# Reading the interface between a minibinder and a FlbD family protein

The target was a bacterial protein of the flagellar FlbD family, possibly a single domain of it.

Target sequence: MIKLTRLNGSELYLNQDLIKSIEEKPDTTIELINGDRILVREQPDEIIDRIIAFRLRIVRLAGGDAQTTQSNVKSTNSFSFFPYF

Starting minibinder, 77 residues: SMRERALNFLLALRNGKPPPGGPAVYDRAEVERWVRDYRRQGKHKVADAFERVLAMVEANGYASDAELDEAIAEVRQ

Co-folded model of the target and the binder:
């Protein structure tokens, strides 16, 4: 989950996997897959950066050195092109 | 129930995705109320484990698997 701030300043935790869309008009509006809408203070690019940072943390914890081991070796079958993800 | 919502929150952090049927959003004030309610019940181990998780999320954007597993175990008891 990522931490965001409502327009009134109250904080929330959001499950980013349930985001349908993010728009700025002019406030940032997050639409969830269930149709609910949340207005937040963060800009869309900041929200995306937090989602990416969280996913990178999850990959490091779940994959650990295994991702690094695979990504550092361009192999025929198992390790191709993982160095960048 | 508070216990069910607290478990869904911790599992969403632990697994990187919500459990099936879990909510998309938790207000931080609600999460803080859970910790206070555990303390009012005298469940200080639960409250302490939960607070350690929250402190790590605040500082780093995540909590360790070990601390999450401990908090989950405490809430389940």
């Amino acid at each position: 989950m990522i931490k965001l701030t409502r327009l009134n300043g109250s904080e929330l935790y959001l499950n980013q996997d349930l985001i349908k869309s993010i728009e700025e008009k002019p406030d940032t509006t997050i639409e969830l897959i269930n149709g609910d809408r949340i207005l937040v203070r963060e800009q869309p690019d900041e929200i995306i950066d937090r989602i990416i940072a969280f996913r990178l943390r999850i990959v490091r914890l779940a994959g650990g050195d295994a991702q690094t081991t695979q990504s550092n070796v361009k192999s025929t079958n198992s390790f191709s092109f993982f160095p960048y993800f | 129930s508070m216990r069910e919502r607290a478990l869904n929150f911790l599992l969403a952090l632990r697994n990187g995705k919500p459990p099936p049927g879990g909510p998309a959003v938790y207000d931080r004030a609600e999460v803080e109320r859970w910790v206070r309610d555990y303390r009012r019940q005298g469940k200080h181990k639960v409250a302490d484990a939960f607070e350690r998780v929250l402190a790590m999320v605040e500082a780093n954007g995540y909590a360790s698997d070990a601390e999450l597993d401990e908090a989950i175990a405490e809430v389940r008891q």

The site centred on a target strand containing Glu11, Leu12 and Tyr13, against which the binder laid a short strand of its own. Around it were the target's Met1, Lys3 and Arg6, a loop carrying Asn15 and Leu18, and a helix bearing Arg57.

All structures and all gains or losses in binding were computed, and none was checked by experiment. Each mutant was built on, and compared with, the best design so far, called the reference.

## 1. Tyrosine 26 to methionine

Tyr26, on the binder's strand, rested against the target's Met1 and Tyr13 and paired with the Tyr13 backbone. With methionine there, predicted affinity decreased. The mutant could not be placed reliably, but a flexible chain may have been a poor substitute for a flat ring.

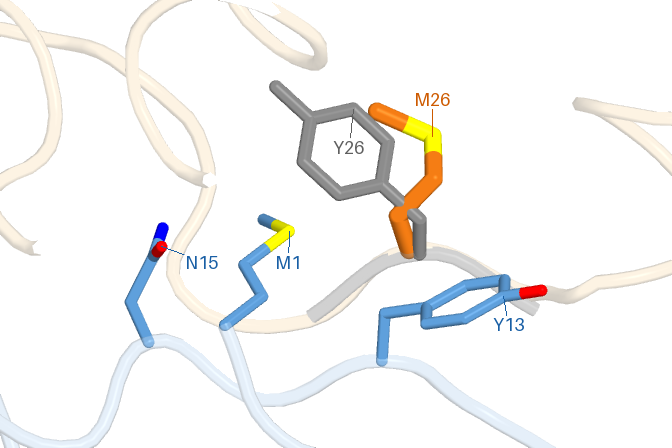
Tyrosine 26 to methionine near target Met1, Tyr13 and Asn15, with the old side chain gray, the new one orange and target residues blue. In every panel, a dashed line is a polar contact in that particular model; the discussion ignores those that don't recur across predictions.

## 2. Phenylalanine 9 to proline, lysine 17 to arginine

Phe9, in the binder's first helix, also lay against target Met1 and Tyr13, while the loop residue Lys17 only grazed target Asp17. The pair was predicted to bind far more weakly, and no dependable pose emerged. Proline, which disrupts helices, was the likelier culprit, though this mutant did not isolate it.

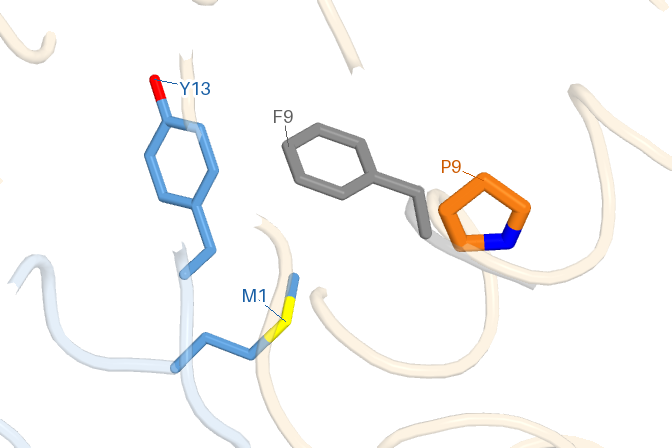
Phenylalanine 9 to proline, overlaid on the earlier pose, with target Met1 and Tyr13.

## 3. Phenylalanine 9 to tyrosine

This mutation added just a hydroxyl to the binder ring touching target Met1 and Tyr13. The modelled interface deteriorated sharply, leaving the binder's position uncertain. A snug, nonpolar pocket may have offered the hydroxyl neither room nor a partner.

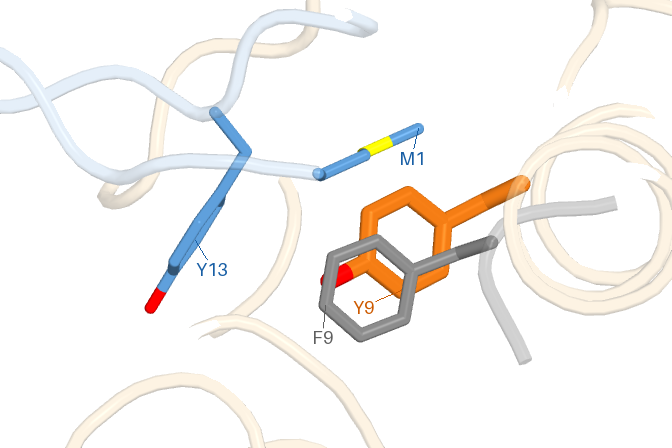
Phenylalanine 9 to tyrosine beside target Met1 and Tyr13.

## 4. Phenylalanine 9 to leucine

Leucine offered the same target residues, Met1 and Tyr13, a smaller nonpolar group. It was expected to hurt badly, and again gave no reliable pose. Taken together, the substitutions at binder position 9 suggested that phenylalanine's shape mattered as well as its hydrophobicity.

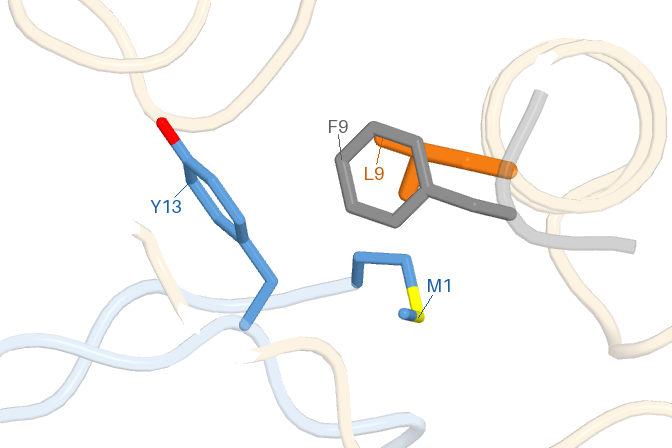
Phenylalanine 9 to leucine beside target Met1 and Tyr13.

## 5. Glutamate 58 to aspartate

Glu58, in a binder loop, formed a salt bridge with target Lys3 but sat near the like-charged target Glu11. Shortening it increased predicted affinity greatly, and this mutant became the reference. Aspartate kept both relationships, and the backbone of binder Ala63 gained a hydrogen bond to target Arg57. Perhaps the shorter side chain let the loop settle better.

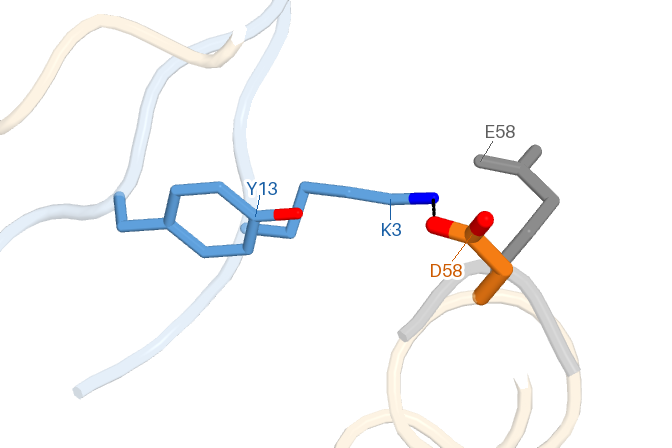
Glutamate 58 to aspartate near target Lys3 and Tyr13.

## 6. Arginine 14 to lysine

Arg14, in the binder's first helix, brushed target Arg57 and Ile58. Predicted affinity was essentially unchanged by lysine, so the reference stayed. Lys14 skimmed only Ile58, and binder Asp65 lost its salt bridge to target Arg57, suggesting that these peripheral contacts contributed little.

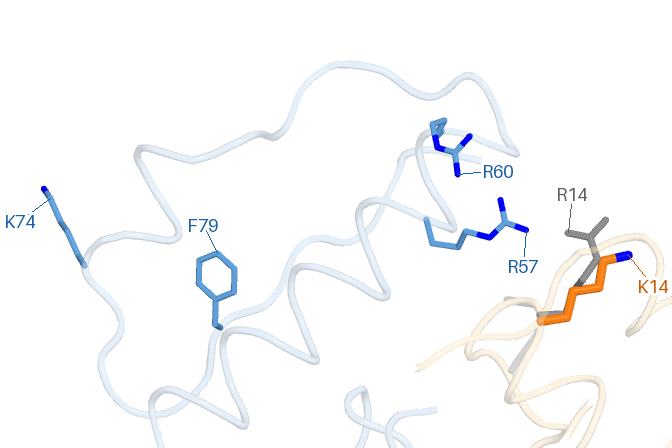
Arginine 14 to lysine, with target Arg57, Arg60, Lys74 and Phe79.

## 7. Aspartate 58 to tryptophan

Here a large ring replaced the binder acid that paired with target Lys3. The mutant was predicted to bind much more weakly. Trp58 touched target Lys3, Glu11 and Tyr13, hydrogen bonding with Lys3 and Tyr13, and binder Tyr62 reached target Phe85. However, the salt bridge disappeared, as did binder Arg28's hydrogen bond to Tyr13. With aspartate ahead of both glutamate and tryptophan, this position seemed to prefer a compact residue.

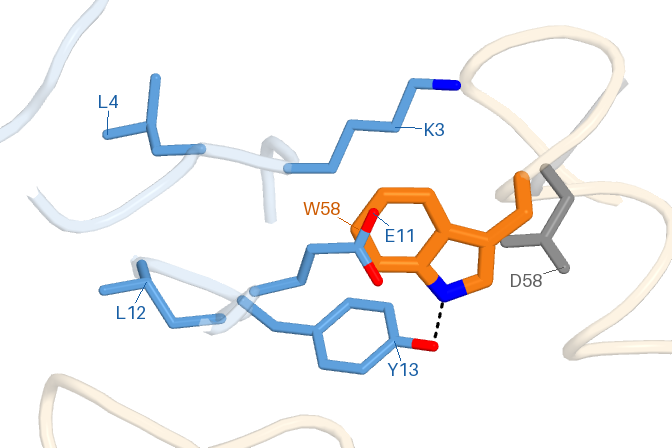
Aspartate 58 to tryptophan near target Lys3, Glu11 and Tyr13, with the old binder overlaid on the new pose.

## 8. Arginine 28 to glutamine

Arg28, in the binder's second helix, lay against target Glu11 and Tyr13, forming a salt bridge with the former and a hydrogen bond with the latter, close to the positive Lys3. Glutamine was expected neither to help nor to hurt, and was not kept. It preserved the packing and a backbone hydrogen bond to Glu11. Relief from Lys3's repulsion may have offset the lost side-chain bonds.

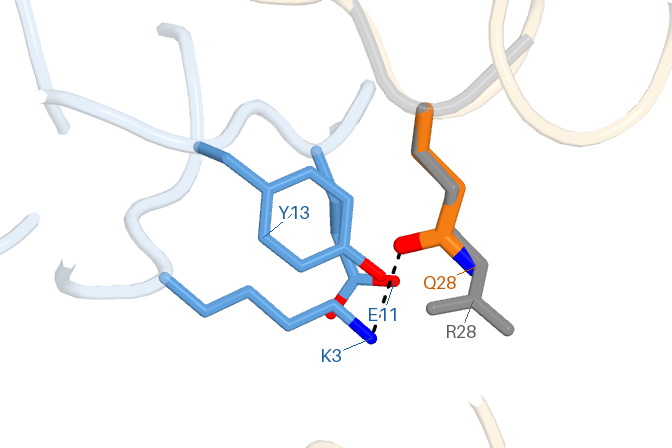
Arginine 28 to glutamine, with target Lys3, Glu11 and Tyr13.

## 9. Arginine 76 to leucine

Arg76, in the binder's last helix, had no lasting contact with the target. Predicted affinity fell with leucine. The new residue made no stable contact either, so the interface did not explain the result.

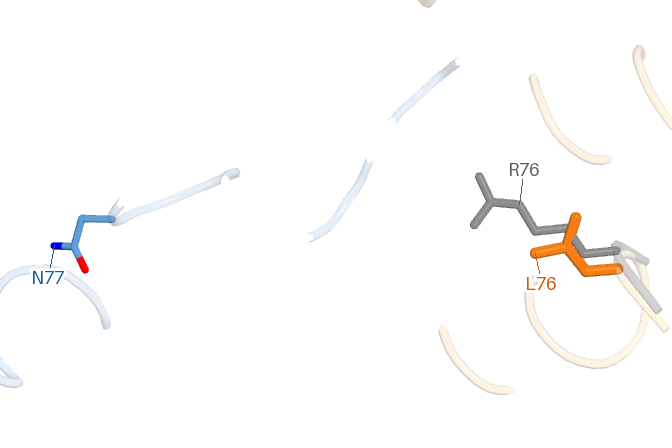
Arginine 76 to leucine, with target Asn77.

## 10. Valine 25 to alanine

Val25, on the binder's strand, leaned on target Leu12. The modelled interface deteriorated when it was trimmed. Ala25 touched target Leu14 instead, while binder Asp58 gained a hydrogen bond to target Tyr13 and no longer sat near Glu11. Valine's branched side chain probably covered Leu12 better, and it also favors strand geometry.

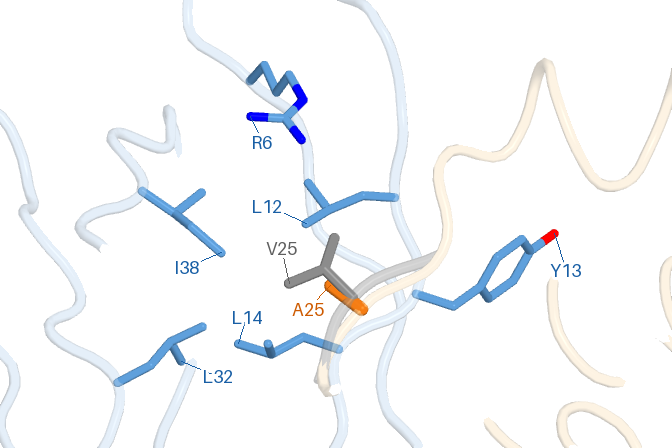
Valine 25 to alanine among target Leu12, Leu14, Leu32 and Ile38.

## 11. Alanine 24 to leucine

Ala24, just before the binder's strand, made a backbone hydrogen bond with target Asn15 and nestled against Leu18. Leucine was expected to hurt severely. The complex could not be modelled with confidence, plausibly because the larger side chain did not fit where the backbones came so close.

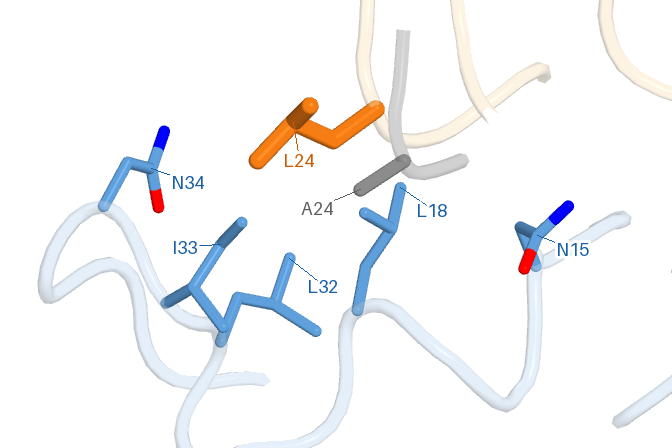
Alanine 24 to leucine near target Asn15, Leu18 and Leu32.

## 12. Alanine 24 to glycine, arginine 76 to phenylalanine

These binder mutations removed the methyl touching target Leu18 and changed Arg76, which lay outside the interface. Predicted affinity dropped steeply. Gly24 kept the backbone bond to target Asn15 but lost Leu18, Phe76 found no steady partner, and binder Asp65 lost its salt bridge to target Arg57. Glycine may have left a gap, but changing position 76 alone had already been unfavorable, so either mutation could have contributed.

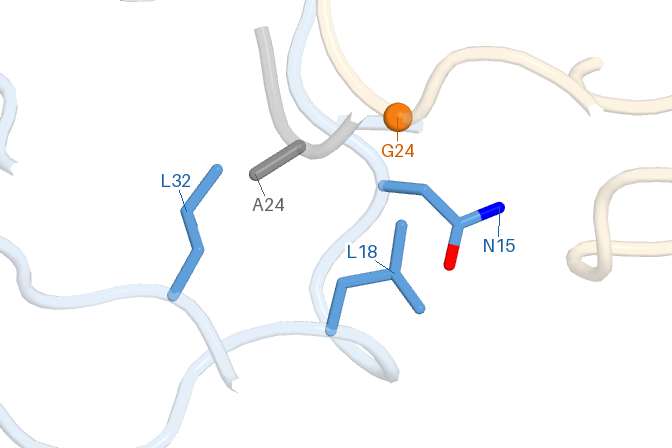
Alanine 24 to glycine near target Asn15, Leu18 and Leu32.

## 13. Tyrosine 26 to arginine, aspartate 65 to histidine

Binder Tyr26 covered target Met1 and Tyr13, and Asp65, in the binder's last helix, paired with target Arg57. This mutant was predicted to bind far more weakly. The binder shifted, Arg26 retained only the backbone bond to Tyr13, His65 met target Leu61, and binder Val57 left Tyr13. Losing the ring seemed the more probable cause, since the Asp65 salt bridge had vanished harmlessly in mutant 6, but the effects were not separated.

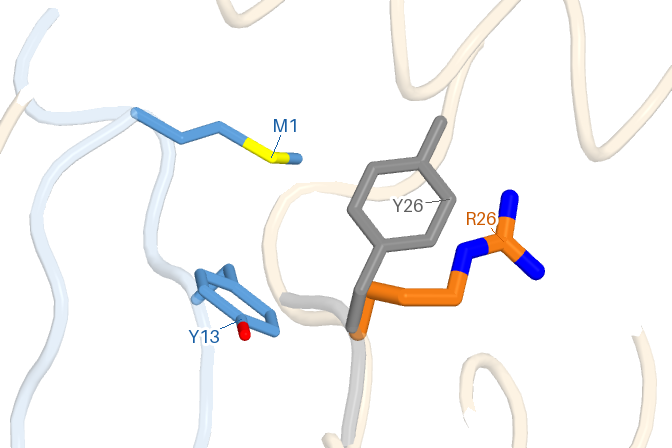
Tyrosine 26 to arginine beside target Met1 and Tyr13.

## 14. Glycine 22 to alanine, valine 46 to alanine

The binder loop residue Gly22 had only glancing contact with target Leu18, and Val46, in the third helix, had no steady partner. The modelled interface improved, making this the new reference with both mutations. Neither alanine added a direct contact, but binder Pro18 reached target Asp17, and binder Asp58 hydrogen bonded to target Tyr13 and moved clear of Glu11. A stiffer loop or a better helix was possible, though neither mutation could be credited individually.

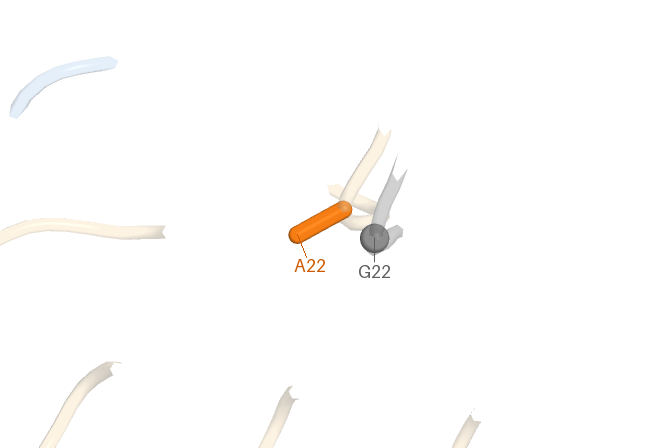
Glycine 22 to alanine, with no target residue close enough to draw.

## 15. Valine 57 to proline

Val57, in the loop after the binder's third helix, touched target Tyr13. The proline mutant was predicted to bind more tightly and became the reference. Pro57 merely brushed target Lys3, but binder Val53 now met Tyr13 and the backbone of binder Met56 hydrogen bonded to Lys3. Binder Asp58 lost its salt bridge, and both it and Arg28 lost hydrogen bonds to Tyr13. Proline apparently reshaped the loop in a way that outweighed those losses.

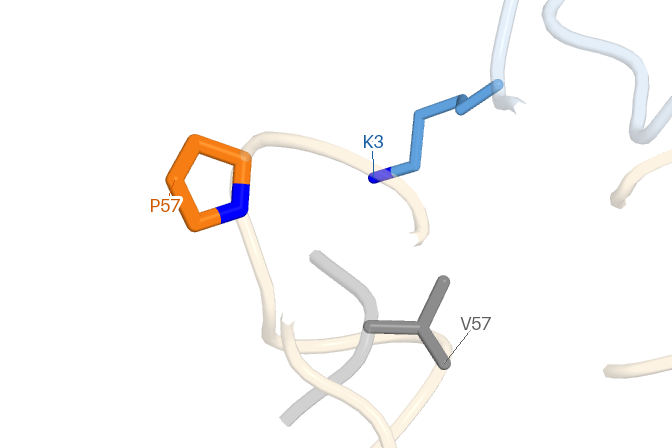
Valine 57 to proline near target Lys3, with the old binder overlaid on the new pose.

## 16. Leucine 13 to arginine, tyrosine 26 to lysine

Leu13, in the binder's first helix, and Tyr26 both bordered target Met1, with Tyr26 also bonded to the target strand. Together the mutations were expected to hurt greatly, and no trustworthy pose was found. Positive charges probably suited this nonpolar patch poorly, although their separate costs were unknown.

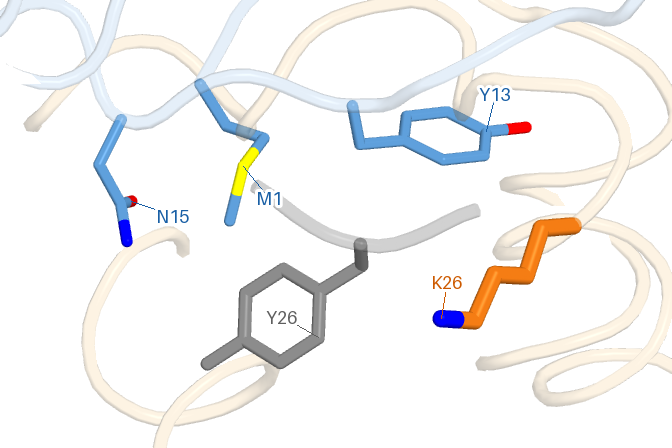
Tyrosine 26 to lysine, overlaid on the earlier pose, with target Met1, Tyr13 and Asn15.

## 17. Lysine 17 to proline

Binder Lys17 sat at the fringe, just reaching target Asp17. Predicted affinity held about level, and the reference was retained. Pro17 made no persistent contact, and binder Pro18 and Pro23 let go of target Asn15. Meanwhile, binder Arg28 and Ala59 engaged target Tyr13, and the Pro57 backbone bonded to target Lys3. These exchanges may have cancelled out.

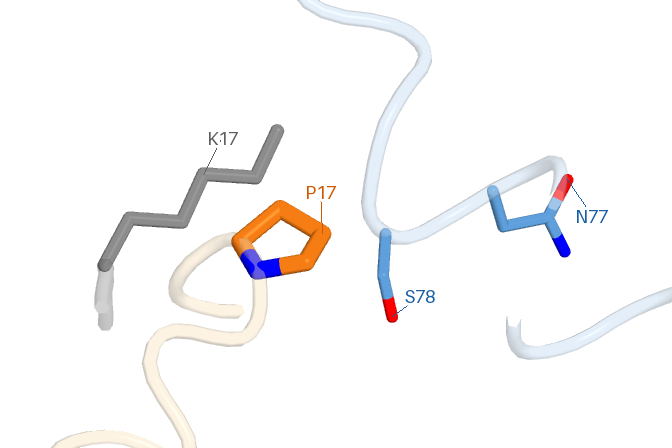
Lysine 17 to proline, with target Asn77 and Ser78 and the old binder overlaid on the new pose.

## 18. Alanine 59 to tryptophan

Ala59, in a binder loop, touched target Ile2. Tryptophan left the modelled interface about as good as before and was not adopted. Its ring lay against target Arg50 and Ala53 instead, and binder Arg28 regained its hydrogen bond to target Tyr13. There seemed to be room for bulk here, but little reward.

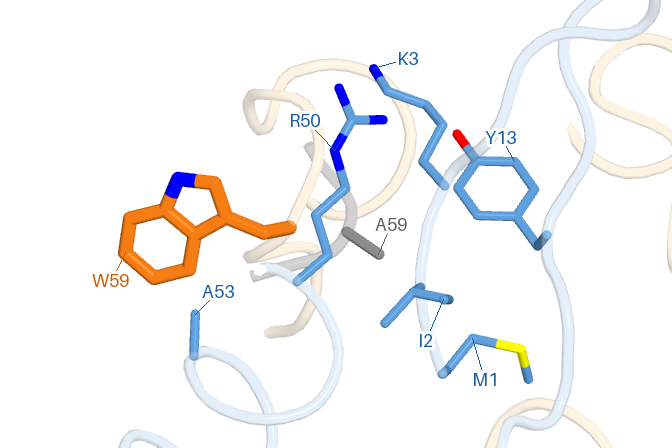
Alanine 59 to tryptophan near target Ile2, Arg50 and Ala53.

## 19. Alanine 12 to valine

Ala12, in the binder's first helix, lightly touched target Met1, Asn15 and Phe54. The mutant was predicted to bind about as tightly as the reference, which stayed. Val12 pressed against Met1, and binder Arg28 and Asp58 picked up target Tyr13 and Arg50, respectively, while binder Pro18 lost target Asn15. The additions apparently brought no net benefit.

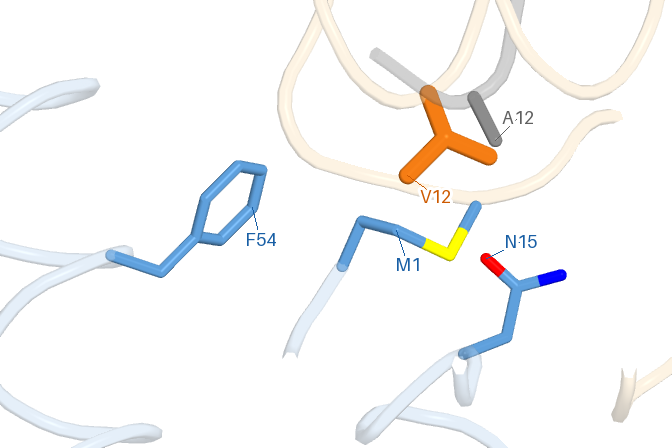
Alanine 12 to valine near target Met1, Asn15 and Phe54.

## What the predictions favor for this target

The best design was mutant 15, carrying glutamate 58 to aspartate, glycine 22 to alanine, valine 46 to alanine and valine 57 to proline. It had a confidently modelled interface and was predicted to bind far more tightly than the start.

Final sequence: SMRERALNFLLALRNGKPPPGAPAVYDRAEVERWVRDYRRQGKHKAADAFERVLAMPDANGYASDAELDEAIAEVRQ

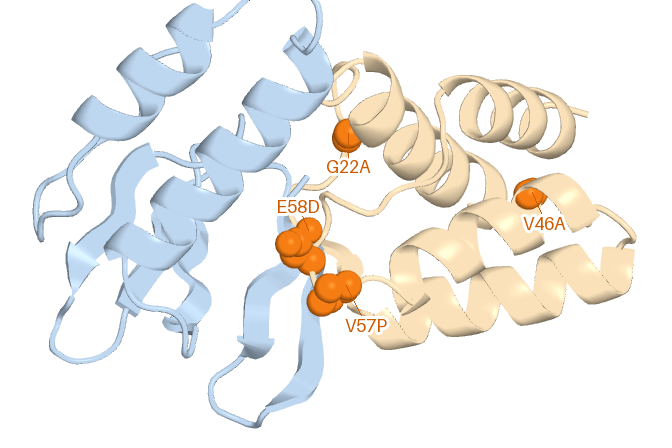
The final complex, with the target pale blue, the binder pale orange and side chains that differ from the start as orange spheres.

The predictions favored a nonpolar cover over target Met1 and Tyr13, supplied by binder Phe9, Leu13 and Tyr26 and joined by Val31, Val53 and Leu54. Beside it, binder residues 24, 26 and 28 made backbone hydrogen bonds with target Asn15, Tyr13 and Glu11. This stretch did best with alanine at 24, facing target Leu18 and Leu32, and valine at 25, facing Leu12. Near target Lys3, the preferred binder loop had proline at 57 and a compact aspartate at 58.

The modelled results argued against replacing the binder's rings at 9 and 26, putting positive charge against target Met1, adding bulk at 24 or 58, and, for unexplained reasons, making 76 hydrophobic. Binder positions 12, 14, 17, 28 and 59 tolerated the substitutions tried. Several salt bridges proved dispensable, so the predictions favored preserving the close fit of this core over simply adding contacts.